A binder at this site must settle onto a surface where acidic, basic and neutral polar groups lie among small hydrophobic patches, spread over helices, strands and loops. Covering polar groups strips away their water, a cost that new contacts have to repay. The target was a drug:proton antiporter from Alphaproteobacteria, possibly a single domain of it, and the binder was a 115-residue nanobody.

Target sequence: MSLSISVTEDLETCFALRHQVFVEEQGVPVEEEQDALDGSATHLLALQDGVPVGTARIVFNGNTAKIGRVCVLSSTRGTGLGAKLIEAAVDAARARPGVTKAKLGAQIHALGFYEKLGFTAFGPVYDDAGIDHRDMVRDFT

Starting nanobody: QLQLVESGGGLVQAGGSMRLSCAASRNIADGLVGWHRQAPGKQRELVAKIKGRYITYADSVKGRFTISRDNTKNTVYLQMNSLKVEDTAVYYCAAHDYSEDAEYWGQGTQVTVSS

Here is the predicted structure of the unmutated complex.
């Protein structure tokens, strides 16, 4: 068995994974799932034995990499793939000149997961789609 | 571990109303919670699900059933109005906890709609 996670230009596969998890499983309206940032973002694709199983998106703004749209297929959950996707996104962000930090918005009950990955919560609790969130940051310096 | 306990099922006349409750043993505010049903001789089917503000209904129940949640009580409700005989089934509550990537099911509650 082999797992690979890399930056990809295969947006259709990334969008298909997001559709399966966010739209079909979680009920996100299809018109809300993709946005204008997708065309210029960096996308990661995870393959298990050549089969697409997960994806993440990085949007760069100045010195900051915003990681989002992280999902894995239900068949791969509980294997640590989500954590590997986040670390691969952080690695890709660190490789970009001038980028000094990664940020994400975390559901309030998932803060511990991201803390184990070196992120620290900051700012207020806010609502996103009916779920409480906080922003989190991992500083590369 | 998460335990889910359904209640509120029973016998009701066609055209009547019934409310099901799914009480969770811990906070499920961030989870995907759904009601499923299985009629005799049929496959289990989704009835309604809720995650955050997003709600999905099966076509067969739209306009008659309403899912809601009370996060202060860790409870999800299914209000069933204008009940039909074909709504007769065992109704199950299910929850998916994405923080632990685990799916939990209740024991089910019987709903019987008589003509």
């Amino acid at each position: 068995m082999s797992l690979s996670i890399s930056v990809t230009e295969d947006l259709e596969t990334c969008f298909a994974l997001r559709h399966q998890v966010f739209v079909e499983e979680q009920g996100v309206p299809v018109e809300e799932e993709q946005d204008a940032l997708d065309g210029s973002a960096t996308h990661l694709l995870a393959l298990q034995d050549g089969v697409p199983v997960g994806t993440a998106r990085i949007v760069f703004n100045g010195n900051t990499a915003k990681i989002g749209r992280v999902c894995v297929l239900s068949s791969t959950r509980g294997t640590g793939l989500g954590a590997k996707l986040i670390e691969a996104a952080v690695d890709a962000a660190r490789a970009r000149p001038g980028v000094t930090k990664a940020k994400l918005g975390a559901q309030i009950h998932a803060l511990g997961f991201y803390e184990k990955l070196g992120f620290t919560a900051f700012g207020p609790v806010y609502d996103d789609a009916g779920i409480d969130h906080r922003d989190m940051v991992r500083d590369f310096t | 571990q998460l335990q889910l306990v359904e209640s509120g099922g029973g016998l009701v006349q066609a055209g009547g109303s019934m409310r099901l409750s799914c009480a969770a043993s811990r906070n499920i505010a961030d989870g995907l919670v759904g009601w499923h049903r299985q009629a005799p001789g049929k496959q289990r089917e989704l009835v309604a699900k809720i995650k955050g503000r997003y709600i999905t209904y099966a076509d067969s129940v739209k306009g008659r059933f309403t899912i809601s949640r009370d996060n202060t009580k860790n409870t999800v409700y299914l209000q069933m109005n204008s009940l039909k005989v074909e709504d007769t089934a065992v109704y199950y509550c299910a929850a998916h906890d994405y923080s632990e990537d685990a799916e939990y099911w209740g024991q089910g509650t019987q709903v019987t709609v008589s003509s």

All structures and binding outcomes were computed rather than measured. Each round compared one nanobody edit with the baseline, the best design up to that point. Numbering runs sequentially along each chain and follows no antibody scheme.

## Round 1: position 49

The edit was K to Q at position 49, in CDR2, where lysine hydrogen-bonded to the backbone of target E24 and E25. The variant was predicted to come out behind the baseline and was set aside. It could not be placed reliably on the target. Glutamine, shorter and uncharged, may have been a poorer partner for the backbone carbonyls.

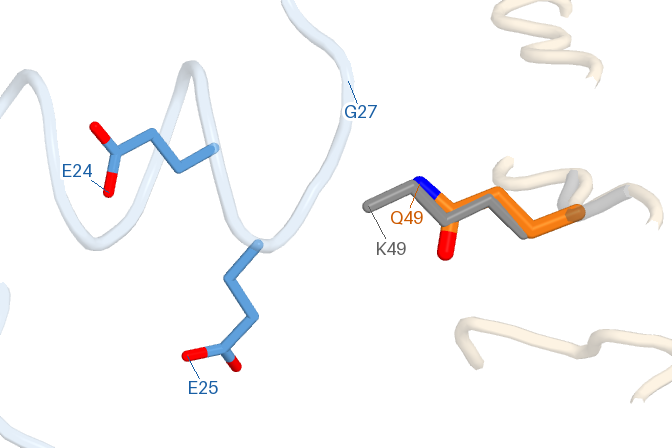
K to Q at position 49, overlaid on the baseline pose, with the old side chain gray, the new one orange and target E24, E25 and G27 blue. These views use one predicted model apiece and draw its polar contacts as dashes; only those that persist from model to model count as bonds in the text.

## Round 2: position 51

K to Y at position 51 replaced a CDR2 lysine that lay against target Q26 and I131 and hydrogen-bonded to Q26. This variant was predicted to bind better and became the baseline. Tyrosine kept both neighbors and made its hydrogen bond to target Q107 instead. The ring probably offered a broader packing surface while holding its hydroxyl near the new partner.

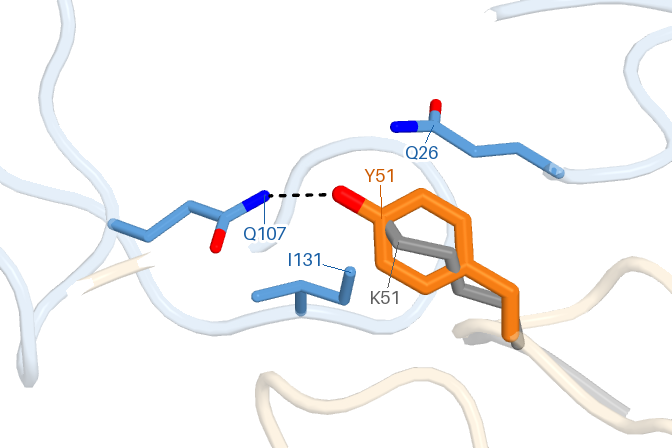
K to Y at position 51, with target Q26, Q107 and I131.

## Round 3: position 30

D to R at position 30 reversed a charge in CDR1. The aspartate touched target Q107, H109 and I131 and hydrogen-bonded to both the backbone and side chain of H109. The prediction was reduced binding, and the baseline stood. Arginine formed a salt bridge with target D132 but kept none of the earlier contacts, apparently a poor exchange.

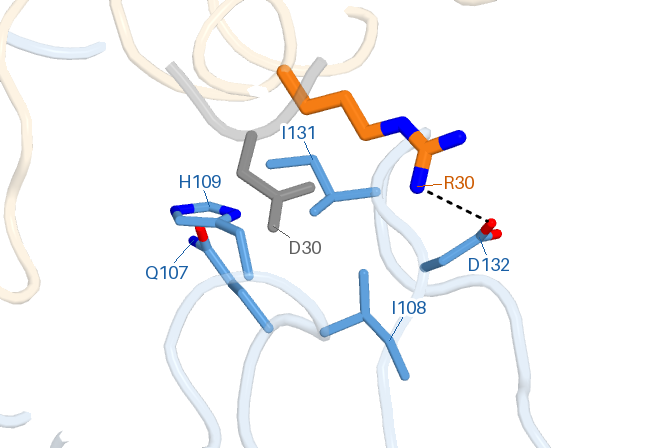
D to R at position 30, with target Q107, H109, I131 and D132.

## Round 4: position 30

D to E at position 30 lengthened the acidic side chain bonded to target H109. Modelling suggested that recognition was essentially unaffected, so aspartate stayed. Glutamate preserved the contacts and added a hydrogen bond to the backbone of target I108. Its greater flexibility may have offset that gain.

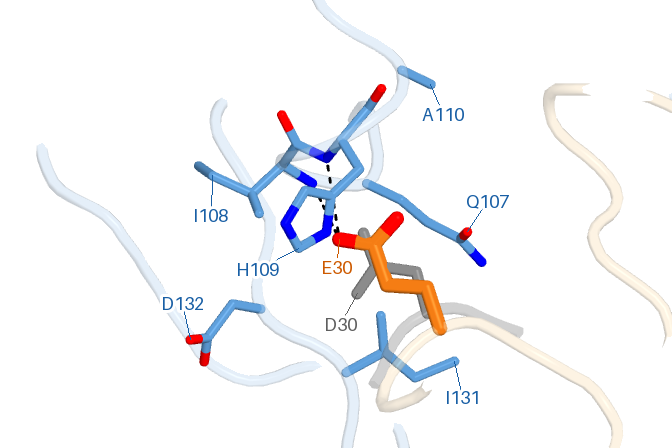
D to E at position 30, with target Q107, I108, H109 and I131.

## Round 5: position 99

S to V at position 99 replaced a CDR3 serine that rested against target A110. Predicted affinity moved upward, and the edit joined the baseline. Valine contacted target H109 as well as A110, suggesting that a compact nonpolar branch covered this helical patch more fully.

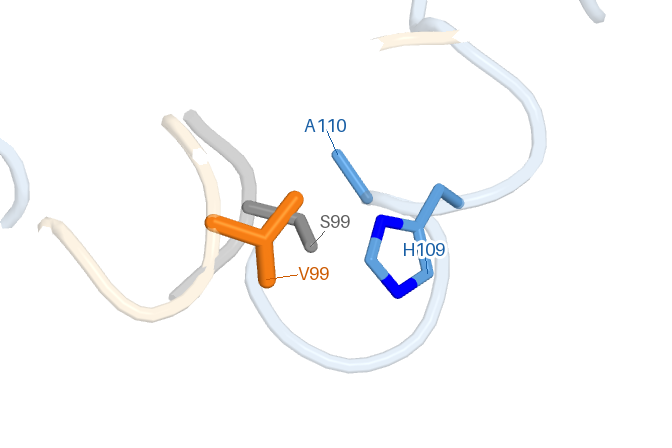
S to V at position 99, with target H109 and A110.

## Round 6: position 99

V to F at position 99 enlarged the side chain lying against target H109 and A110. The modelled interaction was far weaker than the baseline's, and valine was kept. Phenylalanine touched target A110 and F113 but no longer H109, and binder D101 lost its salt bridge with target R77. The ring may have been too bulky to fit without shifting CDR3.

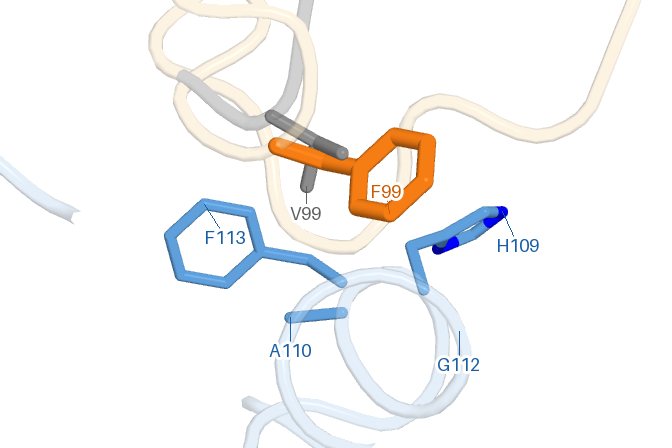
V to F at position 99, with target H109, A110 and F113.

## Round 7: position 54

Y to R at position 54 replaced a CDR2 tyrosine that lay across target G27, V28, P29 and A129 and hydrogen-bonded to target E32. The variant was predicted to fall far behind the baseline and was dropped. Arginine retained only the G27 and V28 contacts. Binder R53 switched its salt bridge from target E32 to D127, binder Y98 lost a hydrogen bond to target Q26, and binder D101 lost its bridge to target R77. The flat ring probably seated the nanobody against these loops in a way that a flexible cation could not.

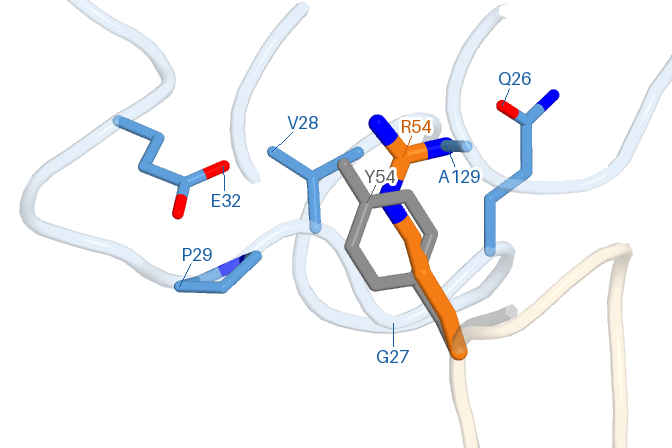
Y to R at position 54, with target G27, V28, P29, E32 and A129.

## Round 8: position 51

Y to H at position 51 exchanged the ring that contacted target Q26 and I131 and hydrogen-bonded to target Q107. This variant was expected to bind worse, so tyrosine remained. Histidine kept the packing partners but lacked the hydrogen bond, plausibly because of its shorter reach. Binder L32 also lost contact with target E25, and binder D101 its salt bridge with target R77.

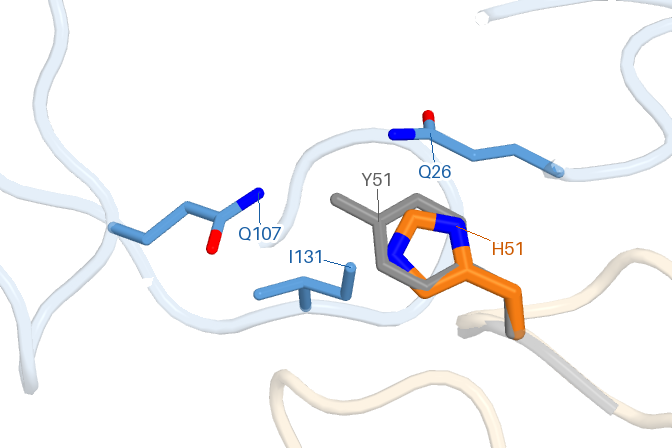
Y to H at position 51, with target Q26, Q107 and I131.

## Round 9: position 49

K to P at position 49 replaced the lysine bonded to the backbone of target E24 and E25. The prediction was greatly reduced binding, and the baseline was unchanged. No dependable bound arrangement emerged. Proline cannot donate a hydrogen bond and may also have distorted the nanobody's backbone.

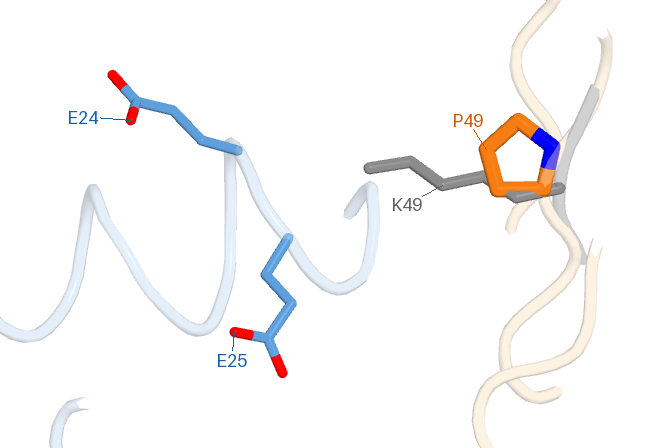
K to P at position 49, overlaid on the baseline pose, with target E24 and E25.

## Round 10: position 96

H to D at position 96 replaced a CDR3 histidine that leaned on target R77. Modelling suggested that this severely hindered recognition, and histidine was retained. Although opposite in charge to R77, aspartate made no consistent target contact. Binder Y98 lost its hydrogen bond to target Q26, and binder D101 its salt bridge with R77, so the histidine may have helped to position CDR3.

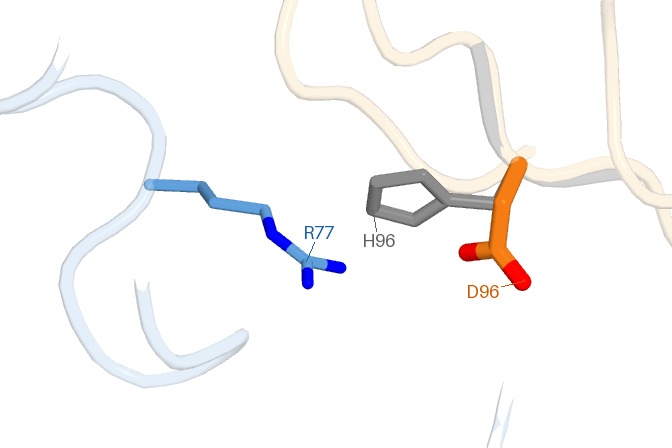
H to D at position 96, with target R77.

## Round 11: position 31

G to F at position 31 added a side chain in CDR1, where glycine had no persistent contact with the target. Computed affinity rose, and the edit was carried forward. Phenylalanine settled against target H109, probably burying more surface around it. The gain came despite loss of the hydrogen bond from binder Y98 to target Q26 and the salt bridge from binder D101 to target R77, so those losses alone were unlikely to explain the earlier declines.

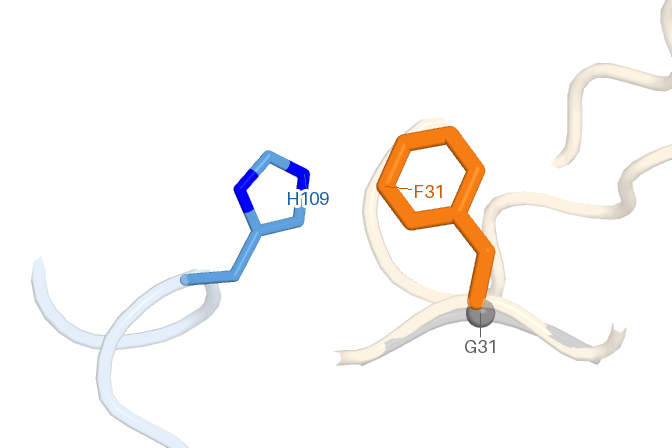
G to F at position 31, with target H109.

## Round 12: position 32

L to N at position 32 replaced a CDR1 leucine that only grazed target E25. The modelled interaction was much weaker than the baseline's, and leucine stayed. Asparagine hydrogen-bonded to the E25 backbone, and binder D30 gained a bond to the side chain of target H109. In CDR3, however, Y98 lost its packing against target E25, V99 moved from target H109 to F113, and D101 lost its bond to the backbone of target G78. Leucine may have mattered mainly by supporting the binder's loops.

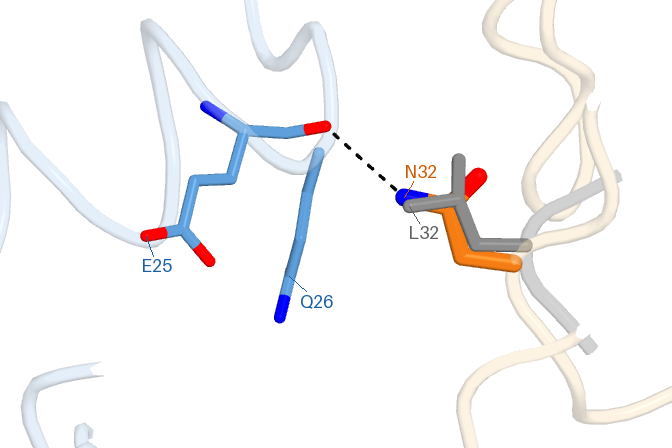
L to N at position 32, with target E25 and Q26.

## Round 13: position 30

D to L at position 30 replaced an aspartate that, in this baseline, touched target H109 and I131 and hydrogen-bonded to the H109 backbone. The variant was predicted to trail far behind the baseline and was not kept. Leucine touched the same residues without the hydrogen bond, possibly leaving a covered backbone group without a partner.

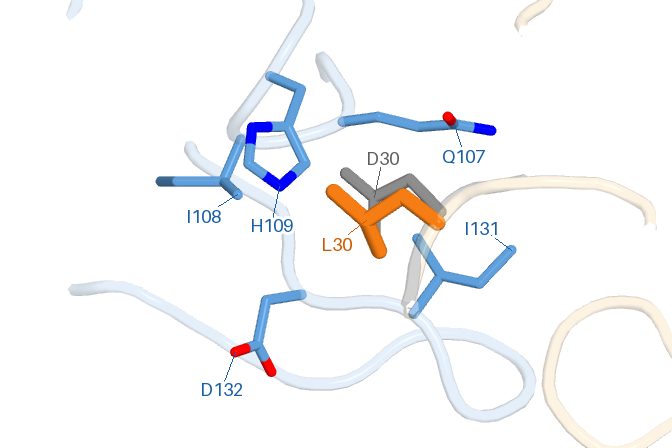
D to L at position 30, with target Q107, H109 and I131.

## Round 14: position 32

L to H at position 32 put a polar ring where leucine made glancing contact with target E25. This variant was predicted to bind far worse, and the baseline held. Its placement on the target was too uncertain for contacts to explain the result, though a structural role for leucine would fit both edits at this position.

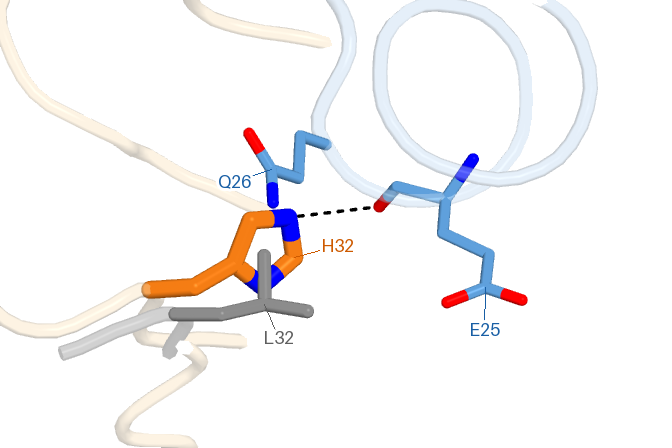
L to H at position 32, overlaid on the baseline pose, with target E25 and Q26.

## Round 15: position 30

D to I at position 30 put a branched hydrocarbon where aspartate contacted target H109 and I131 and bonded to the H109 backbone. The prediction was sharply reduced binding, and aspartate was retained. Isoleucine kept both neighbors but lacked the hydrogen bond, and binder F31 lost contact with H109. Taken together, the edits here suggested a need for a hydrogen-bond acceptor, which only the acidic side chains supplied.

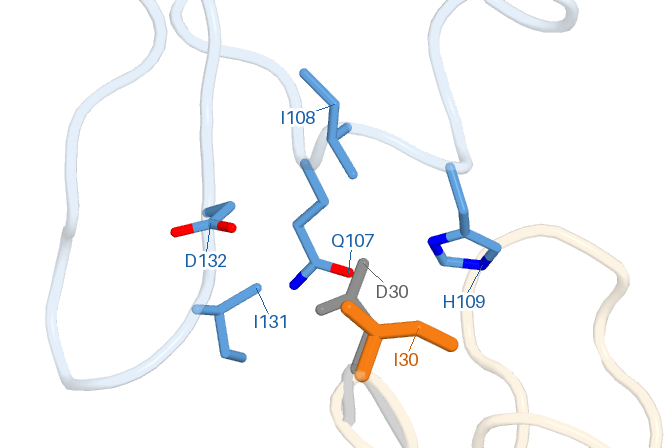
D to I at position 30, with target Q107, H109 and I131.

## The resulting design

The best design combined K to Y at position 51, S to V at position 99 and G to F at position 31. It was predicted to bind far better than the starting nanobody, with a confidently modelled interface.

Final nanobody: QLQLVESGGGLVQAGGSMRLSCAASRNIADFLVGWHRQAPGKQRELVAKIYGRYITYADSVKGRFTISRDNTKNTVYLQMNSLKVEDTAVYYCAAHDYVEDAEYWGQGTQVTVSS

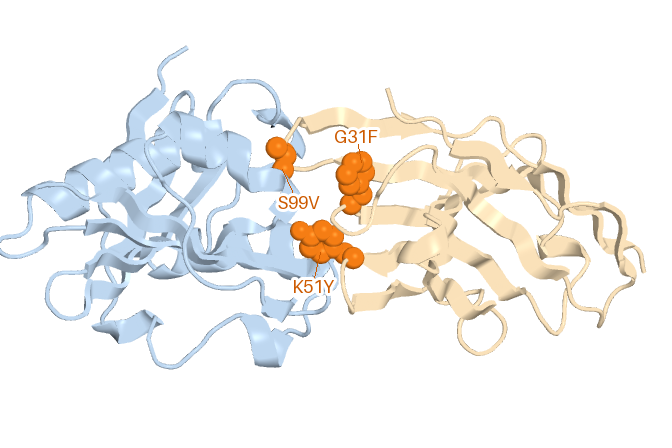
The final complex, with the target pale blue, the binder pale orange and the side chains that differ from the start shown as orange spheres.

Around target H109, the predictions favored a binder with a carboxylate at position 30, an aromatic ring at 31 and a compact hydrophobic side chain at 99. In CDR2 they favored lysine at 49 for the backbone of target E24 and E25, and tyrosines at 51 and 54, each pairing ring packing with a hydrogen bond. Leucine at 32 and histidine at 96 were preferred despite their sparse target contacts. Binder R53, D97, Y98 and D101 also formed part of the final interface but were never varied.

The predictions disfavored basic or aliphatic residues at 30, polar replacements at 32, glutamine or proline at 49, histidine at 51, arginine at 54, aspartate at 96 and a large ring at 99. Overall, they favored extending the packing while keeping hydrogen bonds to the target's backbone, and a new salt bridge or hydrogen bond was no guarantee of improvement.